A minibinder for the PINIT domain of PIAS4

A phenylalanine on a loop, just after a proline, marks this site on the PINIT domain of mouse PIAS4, an E3 SUMO-protein ligase. A helical minibinder of 63 residues was modelled against it. All structures and outcomes here were computed, and none was measured in an experiment.

Target sequence: LGRLPTKTLKPEVRLVKLPFFNMLDELLKPTELVPQSAEKLQESPCIFALTPRQVEMIRNSRELQPGVKAVQVVLRICYSDTSCPQEDQYPPNIAVKVNHSYCSVPGYYPSNKPGVEPKRPCRPINLTHLMYLSSATNRITVTWGNYGKSYSVALYLVRQL

Starting binder: MSEASKFLEKNLTKRQRDYALRQLGAYFGYPVDDDDDIQKAYKLIKKEGLVKQFIKSIKEEVQ

Backbone model:
Amino acid sequence: LGRLPTKTLKPEVRLVKLPFFNMLDELLKPTELVPQSAEKLQESPCIFALTPRQVEMIRNSRELQPGVKAVQVVLRICYSDTSCPQEDQYPPNIAVKVNHSYCSVPGYYPSNKPGVEPKRPCRPINLTHLMYLSSATNRITVTWGNYGKSYSVALYLVRQL
Amino acid sequence: MSEASKFLEKNLTKRQRDYALRQLGAYFGYPVDDDDDIQKAYKLIKKEGLVKQFIKSIKEEVQ
């Protein structure tokens, strides 16, 4: 028996666990945002549908505050670095559209100290209120600026604690 | 130094503490940098009964 080629498994991007959420389902595994043009500003679509069970889990979960269900679909974005688990990080010029509406995304906060760069608290982005809660297809469009760093996106069904 | 800052310093390594502050900022949607930020964020998670779980999560994720 001759030598067989060693099967090389591609390292996968992994996100850190969220301390205030329970992970219920992975709806989209971490997937690299690939530039589609030579322009700086890019658009990347993502299409998915919820199963009836997932819809039921959202609908039956408690409301944490008006309009916010405990079971949520969240978009997570991180660097495409496979060397260690990644924290959420947004690309420049990030915008997130769900079906026909834009989600709110945290902005930059100025530093209290001179010379210190503005900070951006990159959180998982709750998409749930803009989604079709049915078997209908949902379309997420991520707008992002391509300035050389590679980012990945993922979708999870989570329960906020 | 606030009660919250002392609690985190006592229970976490420096690396774990830095990570914890980033996770608090991400969860609440504003940076948690100085002592006042830390105290405010800590009070909120304490009110919800989440302090113990938060510390456990940090220790599991970061050495």

That phenylalanine, the target's F20, was initially surrounded by binder residues L24 and Y27 from helix 2, I45 from helix 3, and L50 and F54 from helix 4. The binder's loop after helix 2 lay against target Y109, K119 and P121. Each design was made from the best one so far, called the template.

The first design combined R22→Q in helix 2 with G29→D in the loop, and was predicted to be strongly destabilizing for binding. R22 had formed a salt bridge with target E87, and G29 a backbone hydrogen bond with target Y109. The variant could not be placed reliably on the target. Removing the salt bridge may have hurt, but the two substitutions could not be judged separately, and neither was kept.

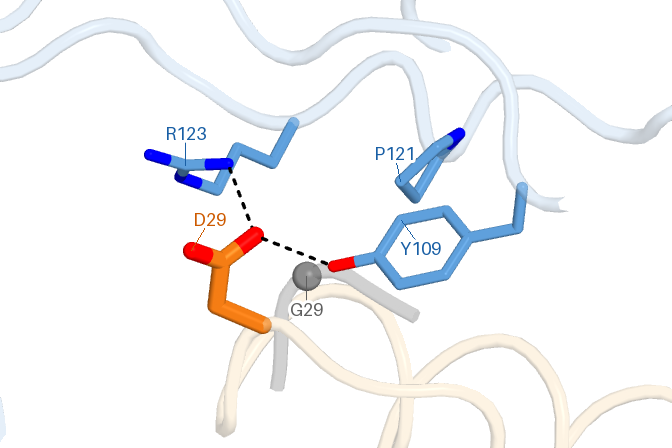
G29→D beside target Y109, P121 and R123, with the old side chain gray, the new one orange and target residues blue. These views use one predicted model apiece and draw its polar contacts as dashes; a bond that most other predictions lack is treated as absent in the text.

The predicted consequence of Y19→F, in helix 2, was slightly strengthened binding. The tyrosine had rested against target E87; the phenylalanine kept that contact and also reached target V16. Dropping the hydroxyl plausibly suited the nonpolar valine, although binder E61 also gained a salt bridge with target R14. This became the template.

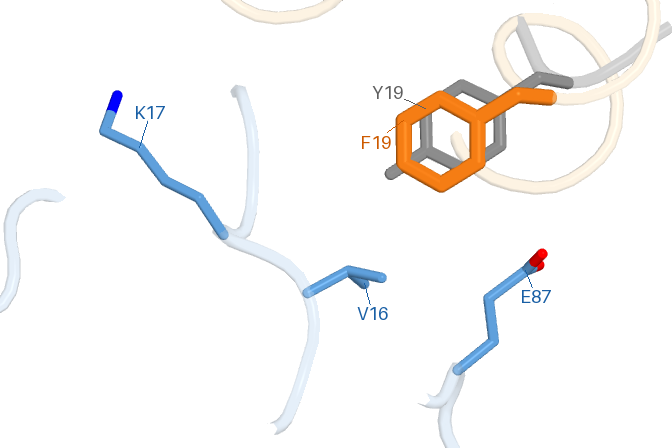
Y19→F with target V16, K17 and E87.

Pairing L24→M in helix 2 with P31→V in the loop gave what was predicted to be an impaired binder. Valine met target Y109 and K119 as proline had, but methionine only grazed target F20, where leucine had sat snugly. Binder L50 lost its contact with F20 too. Looser packing around that ring was one possible cause, and the template stayed.

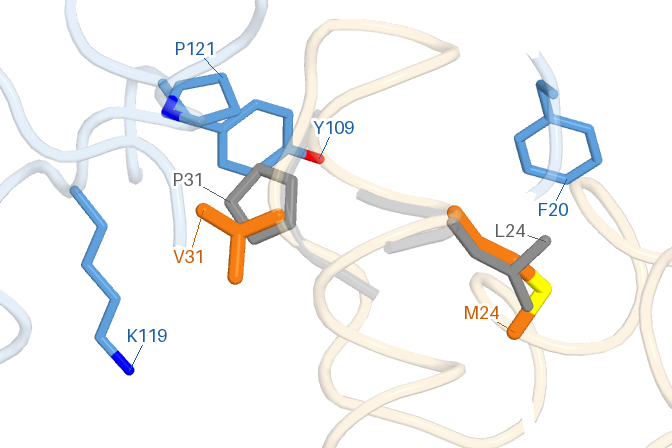
P31→V and L24→M with target F20, Y109, K119 and P121.

With Y30→F and D33→W, both in the loop, the binder was expected to hold the target about as tightly as the template. Tryptophan gave up the aspartate's salt bridge with target K119 and spread over target S111 and V116 through K119, while F30 lost the tyrosine's contact with target Y109. Gains and losses may have cancelled, and the pair was left behind.

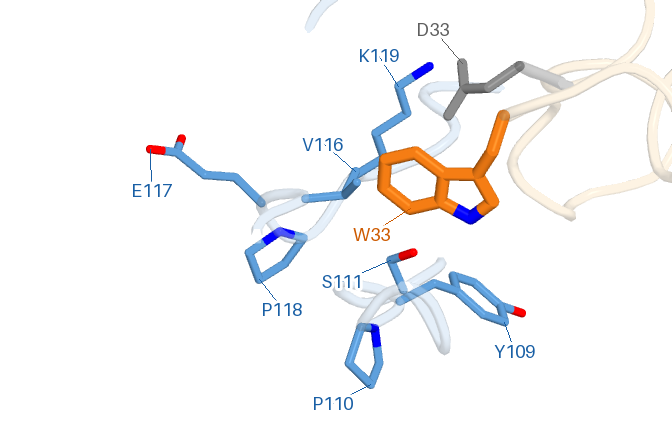
D33→W with target S111, V116, E117, P118 and K119.

A variant carrying Y30→F and K43→E seemed, by prediction, to bind about as strongly as the template. Here F30 lay against target Y109 as the tyrosine had, suggesting that the hydroxyl mattered little. Binder position 43, in helix 3, made no lasting target contact with either charge. Neither substitution was retained.

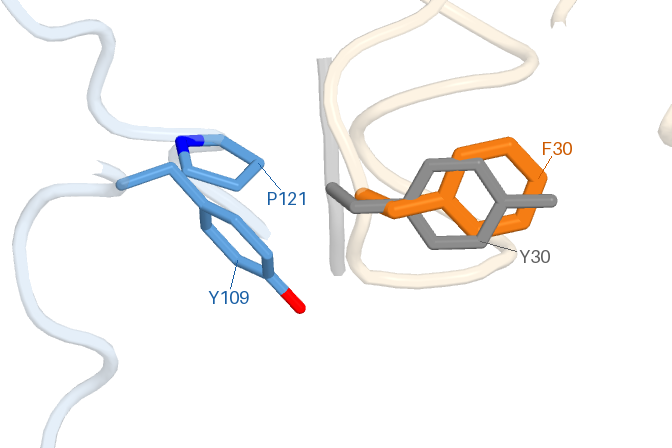
Y30→F with target Y109 and P121.

For G29→V with L50→W, the computed verdict was neutral for binding. Glycine had only skimmed the target, whereas valine settled against target P106 and R123 and made a backbone hydrogen bond to Y109. Tryptophan kept the leucine's contact with target F20 and added L161. Losses elsewhere, including the salt bridge from binder E61 to target R14, may have offset the extra packing. The template was unchanged.

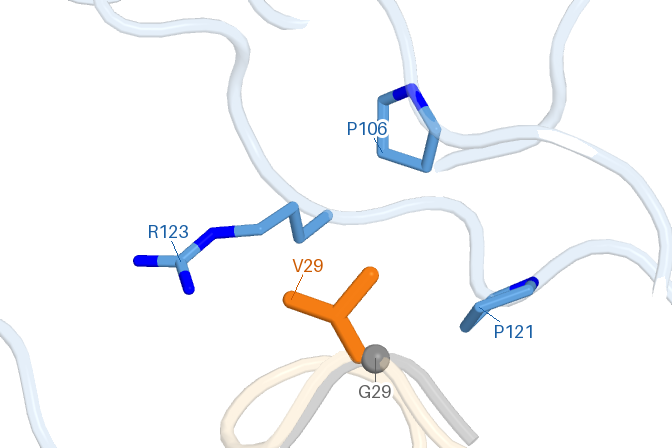
G29→V with target P106, P121 and R123.

Combining A26→W in helix 2 with G29→D weakened predicted binding. Alanine had touched target R123 and formed a backbone hydrogen bond with it. Tryptophan lost that bond while extending to target L18, D88, P121 and C122, and D29 bonded to target Y109 and R123. Meanwhile binder L24 came off target F20, and binder Y27 off target F21. The bulky ring may have displaced the helix, and the design was set aside.

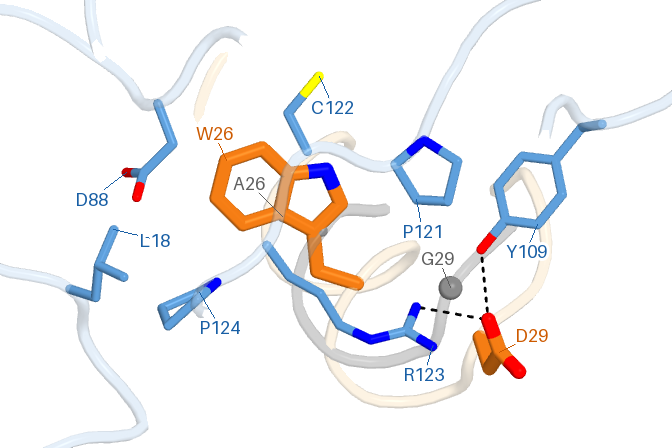
A26→W and G29→D with target L18, D88, Y109, P121, C122 and R123.

The design with Y27→R and G29→D was predicted to be an improved binder. Y27 had contacted target F20, F21, R123 and Q160. Arginine stayed against F20, presumably through its hydrocarbon stem, and hydrogen bonded to the backbone of target L161. D29 replaced glycine's glancing contacts with a salt bridge to target R123 and a backbone hydrogen bond to target Y109. Either substitution could have supplied the gain, and both entered the template.

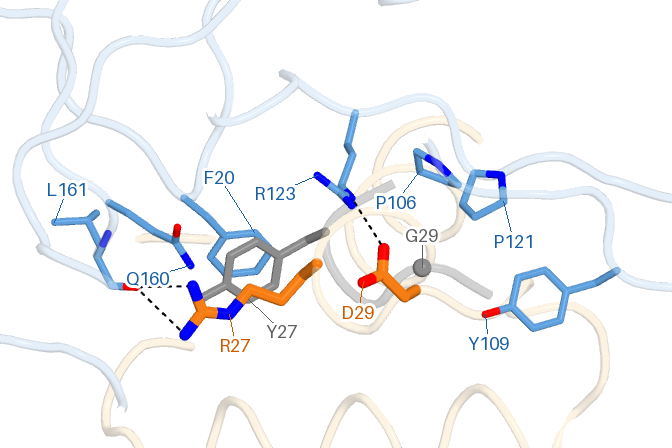
Y27→R and G29→D with target F20, Y109, R123, Q160 and L161.

With D29→G and, in helix 4, F54→T, the modelled binder held the target much as the template did. The salt bridge to target R123 vanished, but the backbones of binder G25 and A26 picked up hydrogen bonds to target Y109, perhaps compensating. Threonine, though smaller than phenylalanine, still met target P19 and F20. The template kept D29 and F54.

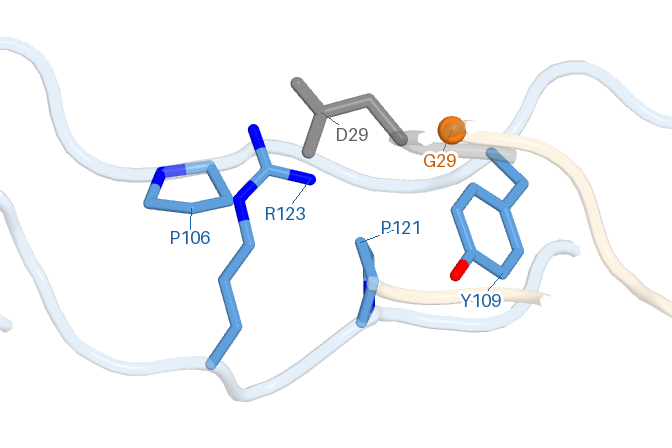
D29→G with target P106, Y109, P121 and R123.

The variant joining Y30→F to D37→E appeared in the prediction to bind slightly more strongly than the template. F30 only brushed target Y109, where the tyrosine had made fuller contact, and binder position 37, in helix 3, had no consistent target contact before or after. Binder A26 gained a backbone hydrogen bond to target R123, but the contacts offered no clear explanation. Both substitutions were carried forward.

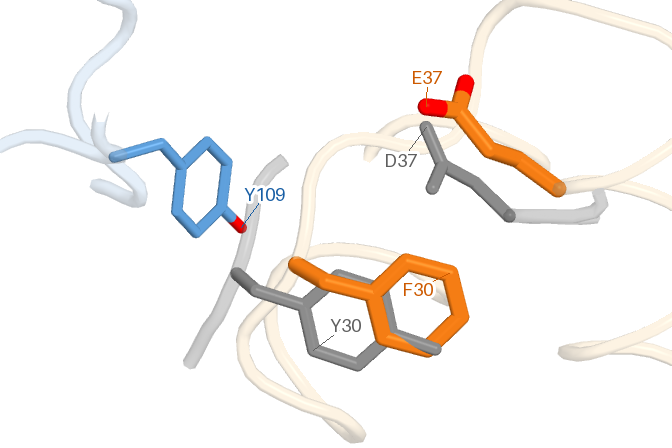
Y30→F and D37→E with target Y109.

Next came L24→M with S57→A, a change computed to be destabilizing for binding. Leucine and methionine alike only grazed target F20, and alanine kept the serine's contact from helix 4 to target P19. That proline lost binder F19 as a neighbor and gained binder I58. These small shifts left the cause unclear, and the pair was dropped.

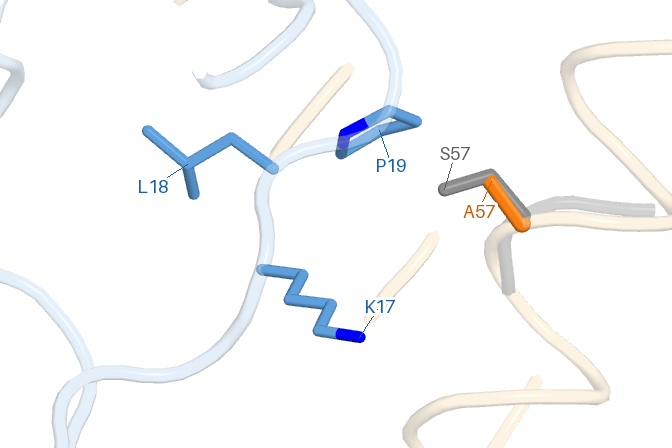
S57→A with target K17, L18 and P19.

The consequence of L24→M alone was weakened binding in the prediction, so this substitution could have accounted for both earlier setbacks that included it. Contact with target F20 remained marginal, but binder R27 lost its hydrogen bond to the backbone of target L161, even as binder E60 gained a salt bridge with target K17. Branched leucine may support the side chains around F20 better than flexible methionine does. L24 stayed.

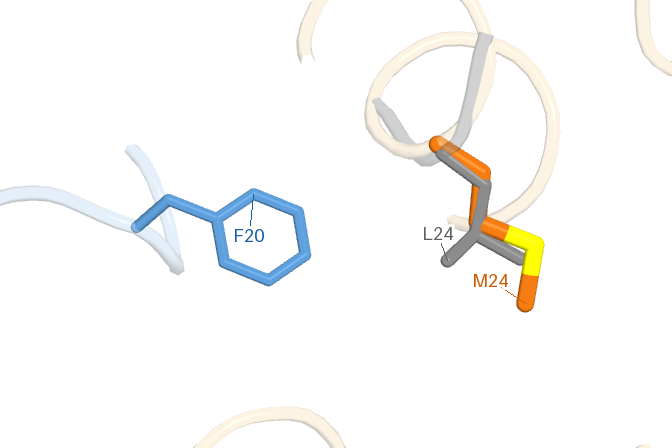
L24→M with target F20.

The R22→H variant came out as an impaired binder in the calculation. Arginine's salt bridge with target E87 gave way to contact with target P121 and a hydrogen bond to its backbone, and binder A26 lost its bond to target R123. Histidine is shorter and mostly uncharged, so it was probably a poor partner for the glutamate. The template kept R22.

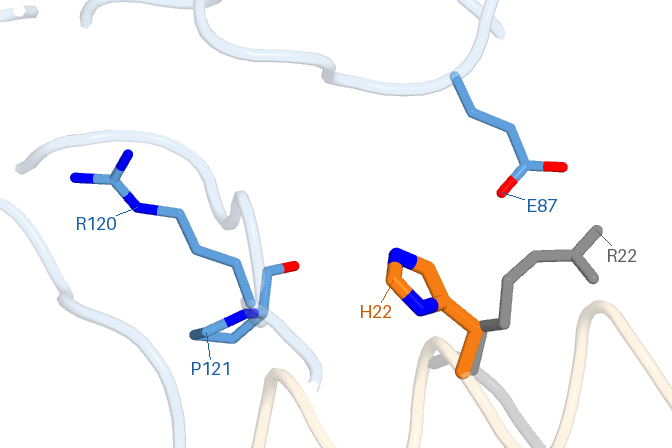
R22→H with target E87, R120 and P121.

With R27→Q and L50→M, the binder was predicted to hold the target far more loosely. Glutamine still lay against target F20 but lacked arginine's hydrogen bond to the backbone of target L161. Methionine met L161 in place of the leucine's partner, F20, and binder D33 lost its salt bridge with target K119. Disturbing two neighbors of F20 at once may explain the large drop, though neither was tested alone. Both were discarded.

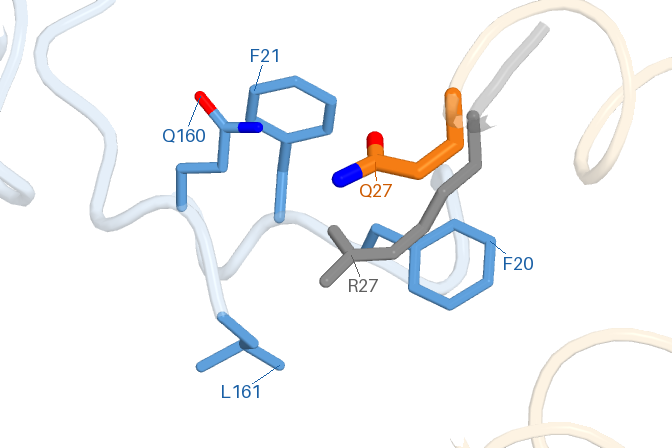
R27→Q with target F20, F21, Q160 and L161.

A design with D29→M and, in helix 4, E61→W seemed from the prediction to bind less strongly than the template. Methionine leaned on target P121 and R123 without the aspartate's salt bridge. Tryptophan covered target K17, L18 and P19, but surrendered the glutamate's salt bridge with target R14 and its hydrogen bond to the K17 backbone. Nonpolar contact apparently did not repay the lost polar bonds, and the template stood.

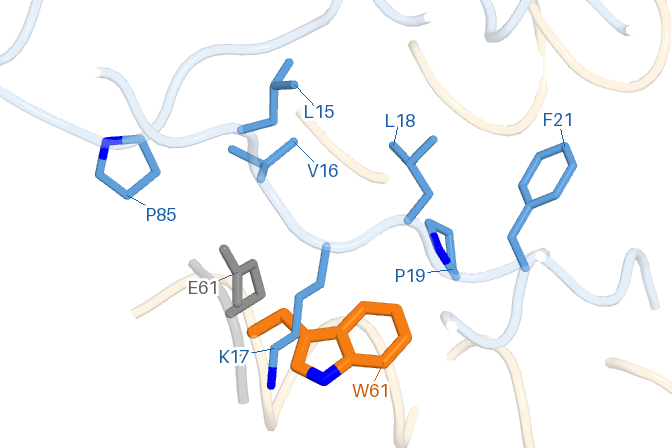
E61→W with target V16, K17, L18 and P19.

The best design overall carried Y19→F, Y27→R, G29→D, Y30→F and D37→E. Its interface was modelled with confidence, and its predicted binding was far better than that of the starting binder.

Final binder: MSEASKFLEKNLTKRQRDFALRQLGARFDFPVDDDDEIQKAYKLIKKEGLVKQFIKSIKEEVQ

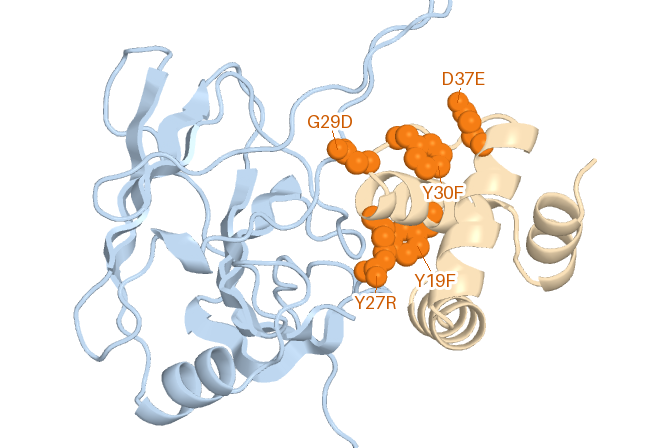
The final complex, with the target pale blue, the binder pale orange and the side chains that differ from the start as orange spheres.

The predictions favor a binder that encloses the target's P19 and F20 with mostly nonpolar contacts, supplied here by binder F19, Q23, R27, I45, L50, F54 and S57. They prefer leucine to methionine at binder position 24 and, slightly, phenylalanine to tyrosine at 19. Arginine appears to suit position 27, where it both touches target F20 and bonds to the backbone of target L161, although it was never changed alone.

Around that center, the predictions favor complementary charges: binder R22 for target E87, and binder D29, D33, D34 and E61 for target R123, K119, K113 and R14, respectively. The evidence is most direct for R22, whereas D29 and D33 could each be replaced in a paired design without a net cost. They argue against giving up arginine at 22, loosening the packing around target F20, or adding bulk just to cover more surface, since no design that introduced a tryptophan improved predicted binding.